The surface of the ferric-uptake regulator covered by the starting nanobody comprised a cysteine-bearing turn, the strands beside it, a neighbouring loop and the lysine-rich C-terminal tail. All structures and binding effects described here were computed and, however plausible, were never measured.

The target sequence was: MKFSKQRELILNAVRDNTVHPTADYIYDYLKKDNPNLSLGTVYRNLSQLVNHGFIQKVSIPGFPDRFDGNISEHNHMTCEICGNIQDIQCDTLRNIPSVISDELGLEITSCNVILQGICKNCKNKKM

The starting nanobody was: QVQLVESGGALVQPGGSLRLSCAASGFTSPIGVARWYRQAPGKEREWVAGIHIKREIASYEDSVEGRFTISRDDARNTVYLQMNSLKPEDTAVYYCAARQEDNTRPDGFYWGQGTQVTVSS

Co-folded model of the target and the binder:
């Protein structure tokens, strides 16, 4: 994959953020110092970066797609109260496909886990 | 058939109060989780407050904590946002999102059309 200056800027913006940014967030973040950057360029480069494995797309039903610079396998939890998304790295979740495949004699080829709950910040706030 | 309808948005002076309502119709079970969002002109929609009814937890964005209160009526089909000590920066369209207690879809939030709040001297 060939890297232009704009593509590298977009990739770094995804990787340097602790949030899972939307395309609009990336555009607003970069436009201040890059006034010629278009939203269309941001979308095209994000799509290419996903397709080539440099970032991953996080799709949550009913919300705009977000992008995650961490391409290692992990899961996400959405907070039911505030809607924030956090990374979950848990060996138990990672091992579900292999454990079930071994136990039942199956070949599980994909596994999608959607976690919903209450984040630590919201959990500490009671009515 | 399923609808959320916000109401109560108005023009108020700084320091004033408003109560927004979000009425659900067509739900087959009570509201279980509700959120308020707001969107100022030229800005992304931002979360303001949320409530989980069974867990009895309410949470607020830092800039509104202490001034806004989210609650639900006894009939469990209307969520409120009481807004006190309103500031010009609270000017936005306010949107309600709600999910049924007996949710048949994993992330089944419905949205209202929004209600305009304007705080201006």
């Amino acid at each position: 994959m060939k890297f232009s200056k704009q593509r590298e800027l977009i990739l770094n913006a995804v990787r340097d953020n602790t949030v899972h940014p939307t395309a609009d967030y990336i555009y607003d973040y970069l436009k201040k110092d890059n006034p010629n950057l278009s939203l269309g360029t941001v979308y095209r480069n994000l799509s290419q970066l996903v397709n080539h494995g440099f970032i991953q797309k996080v799709s949550i039903p009913g919300f705009p797609d977000r992008f995650d610079g961490n391409i290692s396998e992990h899961n996400h939890m959405t907070c039911e109260i505030c809607g924030n998304i956090q990374d979950i790295q848990c060996d138990t979740l990672r091992n579900i496909p292999s454990v079930i495949s071994d136990e039942l004699g199956l070949e599980i080829t994909s596994c999608n886990v959607i976690l919903q709950g209450i984040c630590k910040n919201c959990k500490n706030k009671k009515m | 058939q399923v609808q959320l309808v916000e109401s109560g948005g108005a023009l108020v002076q700084p320091g004033g109060s408003l109560r927004l309502s979000c009425a659900a119709s067509g739900f087959t079970s009570p509201i279980g989780v509700a959120r308020w969002y707001r969107q100022a002109p030229g800005k992304e929609r931002e979360w303001v407050a949320g409530i989980h009814i069974k867990r009895e937890i309410a949470s607020y964005e830092d800039s509104v904590e202490g001034r806004f209160t989210i609650s639900r009526d006894d009939a469990r089909n209307t969520v409120y946002l009481q807004m006190n000590s309103l500031k010009p920066e609270d000017t936005a369209v306010y949107y309600c999102a709600a999910r049924q207690e007996d949710n048949t879809r994993p992330d089944g939030f419905y949205w209202g059309q929004g209600t305009q709040v304007t705080v201006s001297s």

Residues were numbered sequentially along each chain, without an antibody numbering scheme. Binder R35 and W47 hydrogen-bonded to the backbone of the target turn at C79 to I81. CDR2 lay against target I81, I118 and the tail, while CDR3 reached target P61, E80 and Q116. Each trial mutated the incumbent, the best binder up to that point.

In trial 1, the variant carrying V33→Y and H52→I was a weaker predicted binder than the incumbent. Both original side chains, in CDR1 and CDR2 respectively, had rested on target E80, and the histidine also on target I81 and I118. The variant could not be placed reliably, and neither mutation could be singled out.

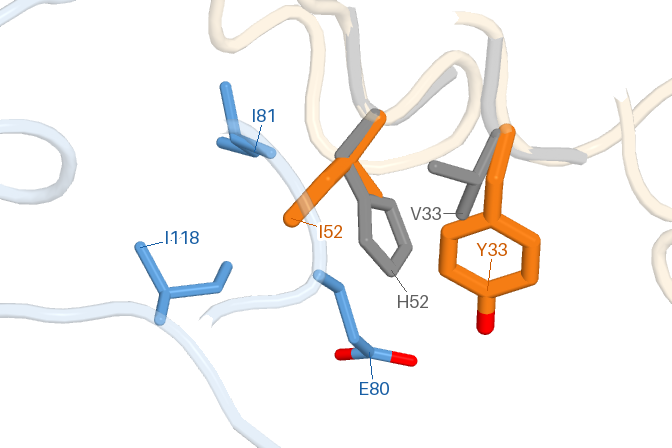
V33→Y and H52→I overlaid on the earlier pose, with old side chains gray, new ones orange and target E80, I81 and I118 blue. Here and below, any dashes link polar atoms that lie close in one sampled model; the description keeps to bonds found in a majority of the models.

When S59→W was introduced in trial 2, predicted binding was weakened. The small CDR2 serine had sat against target C122. No dependable pose emerged for the variant, so crowding by the much larger indole ring remained only a possible explanation.

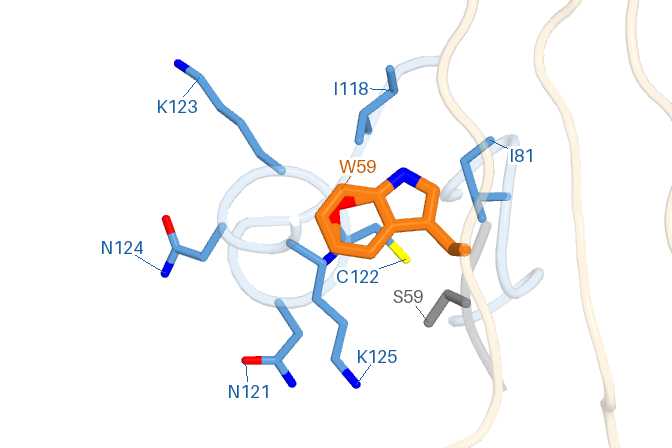
S59→W beside target I81, C122 and K125.

In trial 3, the binder bearing I57→L was predicted to hold the target better than the incumbent. Leucine kept this CDR2 position's contacts with target I81 and I118 and added target K123 and K126, while binder S59 gained target K125. Moving the side-chain branch outward probably let it reach the aliphatic stems of the tail lysines. The mutation was carried forward.

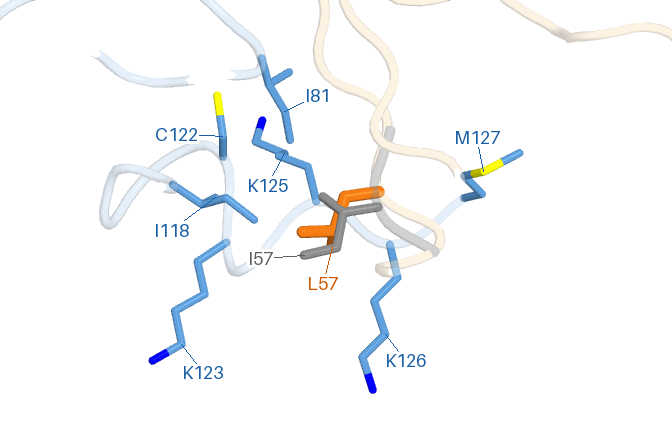
I57→L among target I81, I118, K123 and K126.

Trial 4 examined D107→G, with no appreciable effect on predicted binding. The CDR3 aspartate had lain against target P61, whereas glycine only grazed target P61 and Q116. Binder H52 lost target I118, and binder P106 its backbone hydrogen bond to target Q116, apparently at little net cost. The incumbent stayed.

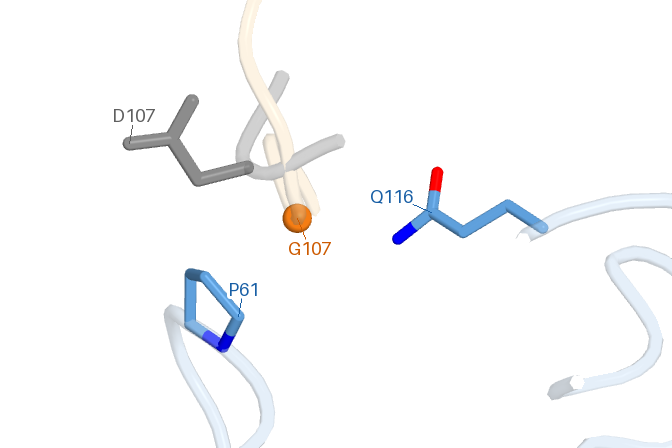
D107→G near target P61 and Q116.

The P106→E variant of trial 5 was, by prediction, about as effective a binder as the incumbent. This CDR3 position exchanged its contacts with target I114 and Q116 for packing against target F63. Binder R35 gained a hydrogen bond to the target I81 backbone, while binder H52 lost target I118. The changes seemed to balance, and proline was retained.

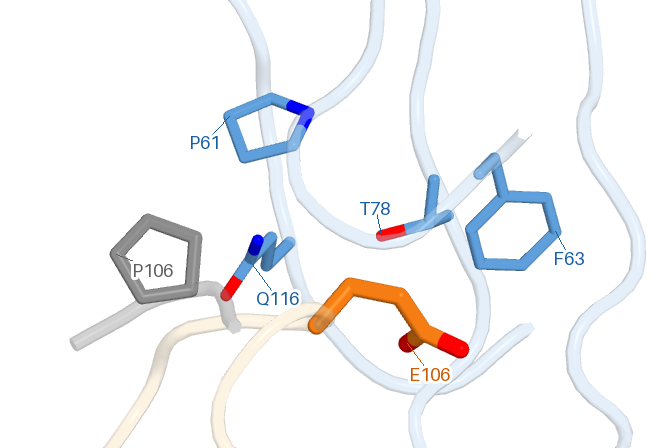
P106→E near target P61, F63 and Q116, with the old binder overlaid on the new pose.

With R55→M and L57→V introduced in trial 6, modelled binding was weakened. Methionine preserved the arginine's contact with target I118, but valine, although still on target I81 and I118, no longer reached target K123 or K126. Binder P106 also lost its bond to target Q116. The shorter valine was a plausible cause, though it was not tested alone.

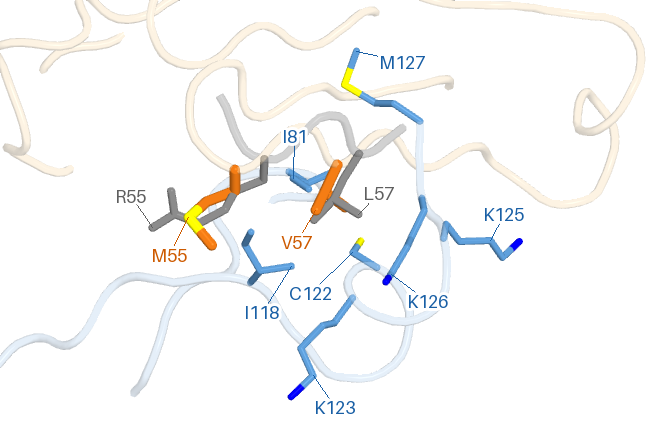
R55→M and L57→V with target I81, I118, K123 and K126.

The binder bearing R99→L, in trial 7, was expected to bind about as well as the incumbent. The CDR3 arginine had formed a salt bridge with target E80 and a hydrogen bond with target Q116, while leucine found no lasting partner. Those polar interactions may have barely repaid the cost of shedding water. The mutation was not kept.

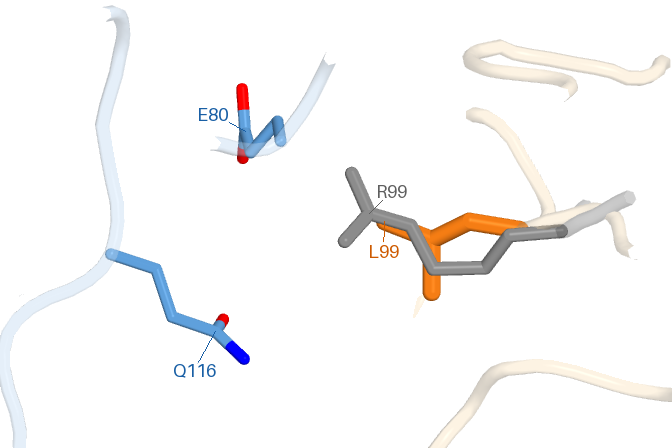
R99→L beside target E80 and Q116.

Trial 8 tested N103→D, and predicted binding was essentially unaltered. Neither side chain at this CDR3 position engaged the target consistently, which probably explained the tolerance of a new charge, even though binder H52 lost contact with target E80. The incumbent stood.

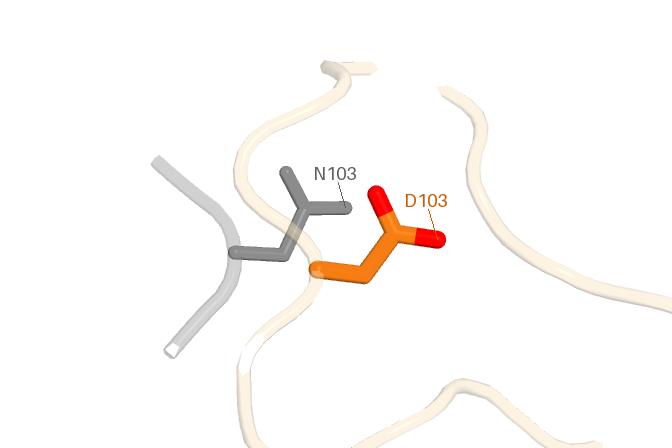
N103→D, with no target residue close enough to be drawn.

In trial 9, the variant with I51→P and R55→T was a far weaker predicted binder. The original CDR2 residues had touched target M127 and I118, respectively, and no trustworthy complex was obtained after their replacement. Proline, which restricts the backbone and lacks an amide hydrogen, may have distorted the loop, but its effect was not isolated.

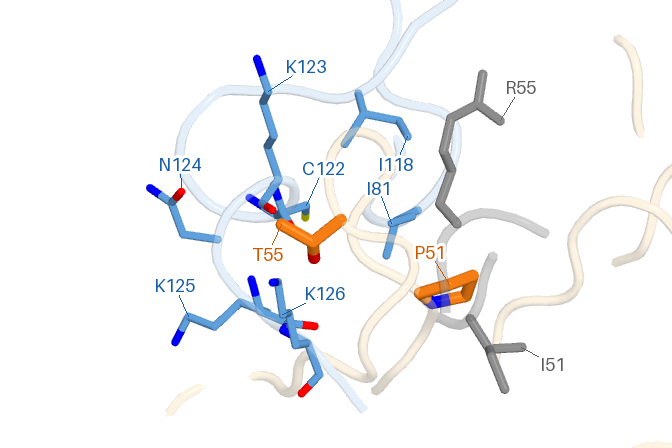
I51→P and R55→T overlaid on the earlier pose, near target I81, I118 and K126.

When G50→I and E56→D were introduced in trial 10, predicted binding fell sharply. Glycine had just brushed target I81, and glutamate had shared a backbone hydrogen bond with target M127. Isoleucine may have demanded room that was unavailable, although the variant's uncertain placement left the cause open.

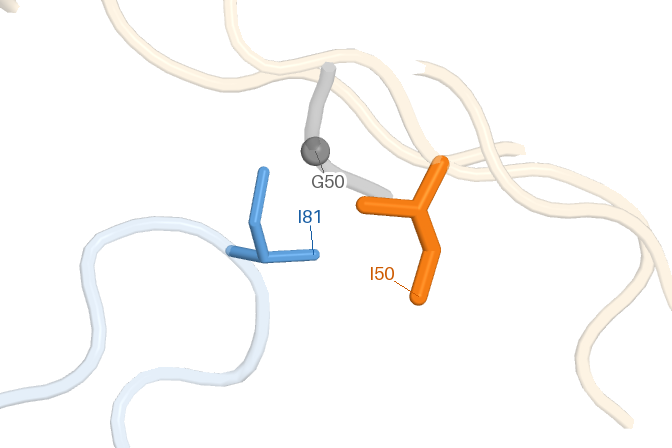
G50→I beside target I81.

The binder bearing H52→I and L57→E, in trial 11, was predicted to hold the target far worse than the incumbent. Both original residues had covered target I81 and I118, and the variant had no well-defined pose. A carboxylate would be expected to suit that nonpolar patch poorly, but H52→I had also featured in an earlier weakened pair.

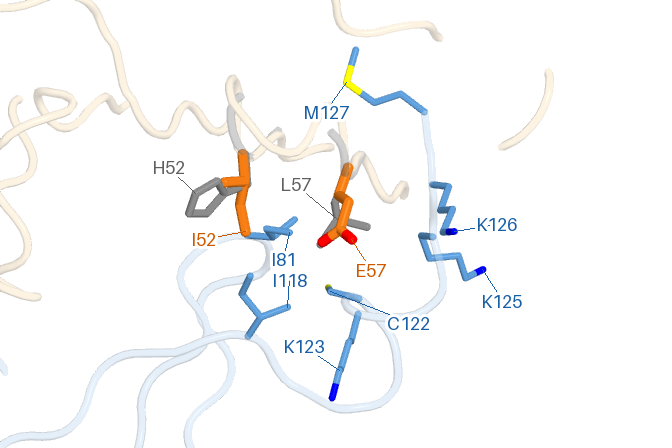
H52→I and L57→E overlaid on the earlier pose, near target I81, I118 and K123.

Trial 12 combined S59→N with P106→L, and the prediction was enhanced binding. Asparagine kept the serine's contacts with target C122 and K125. Leucine gave up the proline's backbone bond but lay across target P61, I114 and Q116, while the backbone of binder T104 now bonded to target Q116. Broader nonpolar packing plausibly helped, although this trial did not separate the mutations. Both entered the incumbent.

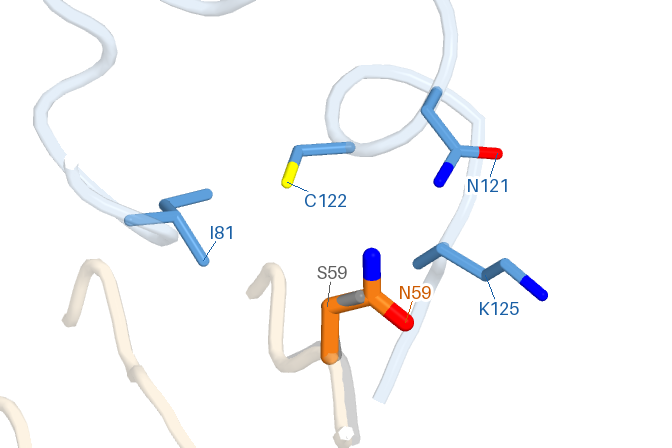
S59→N near target I81, C122 and K125.

The variant of trial 13, with E56→W and A58→F, was a much weaker predicted binder. The original residues had paired their backbones with those of target M127 and K125. Both hydrogen bonds disappeared: tryptophan made no stable contact, and phenylalanine scarcely met target K125. Binder I51 and L57 also lost tail contacts, suggesting that the added bulk had displaced the tail from CDR2.

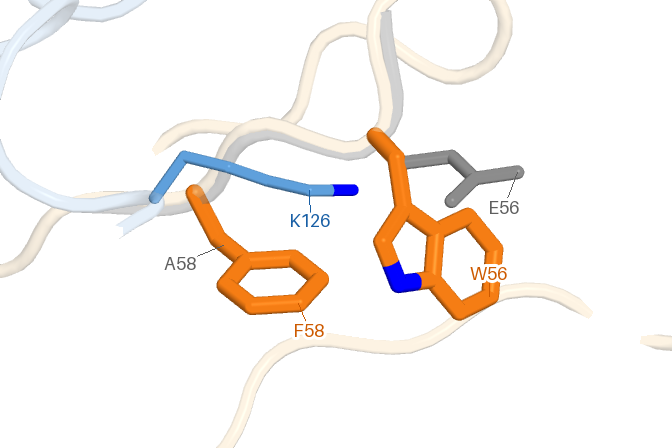
E56→W and A58→F near target K126, with the old binder overlaid on the new pose.

When R99→K and D107→G were introduced in trial 14, computed binding improved. Lysine retained only the salt bridge to target E80. Position 107 traded packing on target P61 for a backbone hydrogen bond to target Q116, binder R105 replaced T104 as another backbone partner of that glutamine, and binder L106 reached target I60. Glycine's flexibility may have let CDR3 resettle, but since D107→G had earlier been neutral, any benefit presumably depended on its new neighbours. Both mutations were kept.

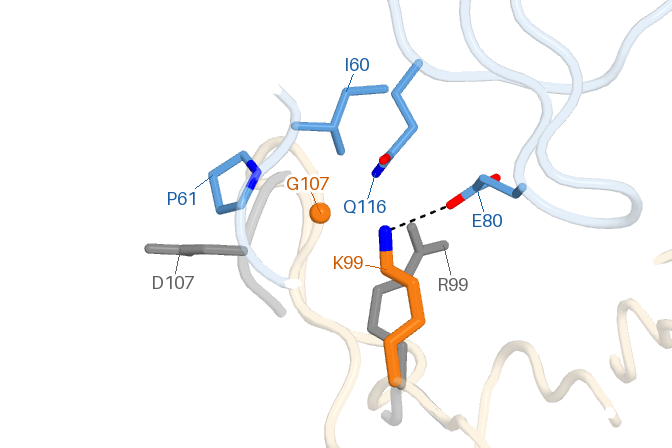
R99→K and D107→G with target I60, P61, E80 and Q116.

In trial 15, the binder bearing L57→D and R105→L was expected to bind far less well than the incumbent. Binder L57 had spanned target I81, I118 and the tail, and the backbone of binder R105 had bonded to target Q116. No reliable pose remained. As in trial 11, an acid facing the nonpolar patch was a likely but unisolated cause.

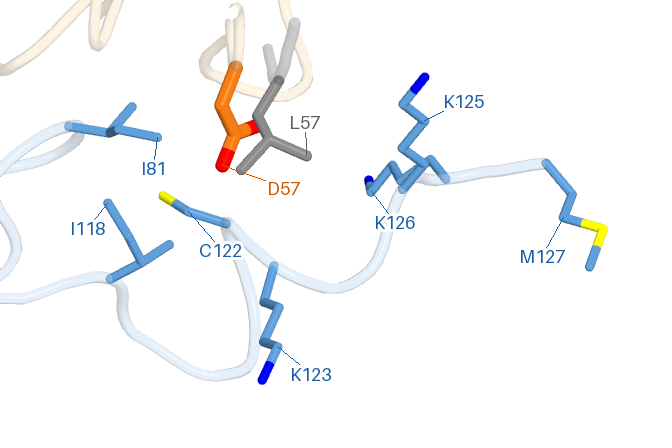
L57→D among target I81, I118, K123 and K126.

Trial 16 examined L106→E, which greatly reduced predicted binding. Leucine had contacted target I60, P61, I114 and Q116, whereas glutamate held none of them, and binder R105 lost its backbone bond. Because glutamate had earlier matched proline, the decline probably reflected the loss of leucine's packing more than a penalty for charge itself.

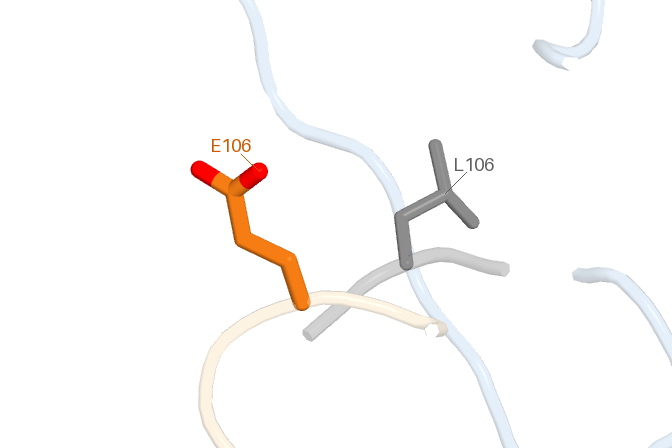
L106→E, with the old binder overlaid on the new pose and no target residue near enough to be drawn.

The variant with R55→N and F109→H, in trial 17, was a weaker predicted binder. The new residues still touched target I118 and F63, respectively, while target Q116 lost its bond to binder G107 and gained one to binder K99. These contacts explained little, though more polar side chains may have suited the two nonpolar partners less well.

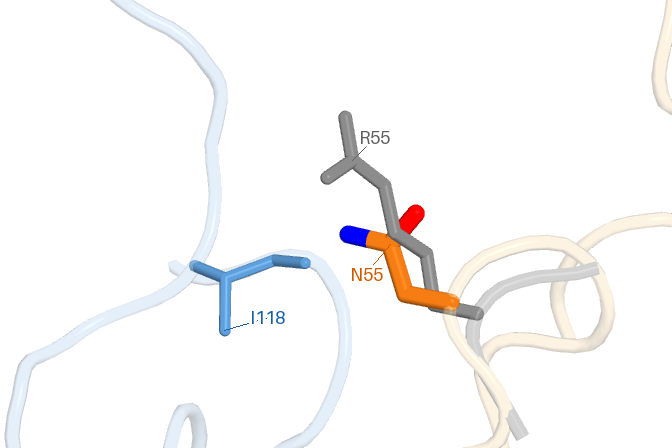
R55→N beside target I118.

With R35→H and R55→N introduced in trial 18, predicted binding was severely weakened. Histidine in CDR1 bonded to the backbone of target E80 and I81, where arginine had reached target C79 and E80. Asparagine stayed on target I118, and binder R105 lost its bond to target Q116. The larger decline than in trial 17, which shared R55→N, hinted that the reach of binder R35 mattered.

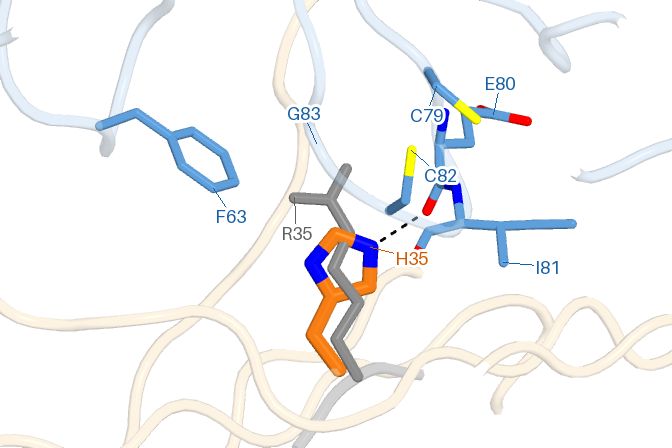
R35→H with target C79, E80 and I81.

The best design overall was that of trial 14, carrying I57→L, S59→N, R99→K, P106→L and D107→G. It had a confidently modelled interface and was predicted to bind far better than the starting nanobody.

Its sequence was: QVQLVESGGALVQPGGSLRLSCAASGFTSPIGVARWYRQAPGKEREWVAGIHIKRELANYEDSVEGRFTISRDDARNTVYLQMNSLKPEDTAVYYCAAKQEDNTRLGGFYWGQGTQVTVSS

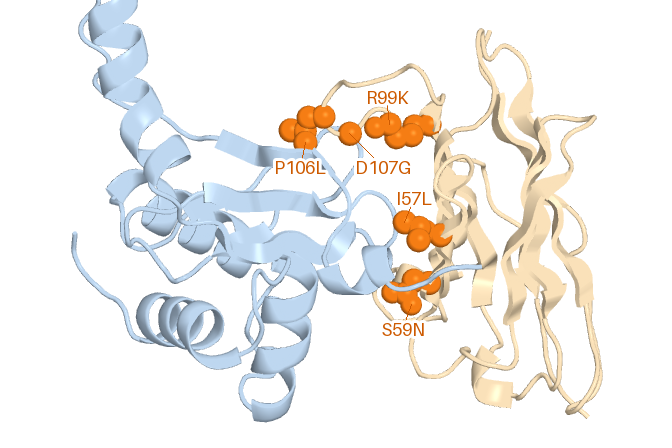
The final complex, with the target pale blue, the binder pale orange and side chains differing from the start as orange spheres.

Taken together, the predictions favored two leucine anchors, each supported by a single mutation: binder L57 between target I81, I118 and the tail lysines, and binder L106 across target I60, P61, I114 and Q116. Around them lay hydrogen bonds involving backbone atoms, from binder R35 and W47 to the target turn, from binder E56 and A58 to the tail, and from binder R105 and G107 to target Q116. The binder's aromatic Y37, F109 and W111 covered target F63. Binder positions 99 and 103 were tolerant, and the salt bridge to target E80 appeared dispensable when tested.

The predictions disfavored tryptophan at binder position 59, where serine or asparagine fitted, and glutamate in place of binder L106. On the weaker evidence of paired mutations, they also argued against short or acidic side chains at binder position 57, added bulk at 50, 56 and 58, proline at 51, and the replacements tried for binder R35, H52 and R55. The favored binder thus filled both nonpolar patches with aliphatic side chains while leaving CDR2 room to pair with the target's tail.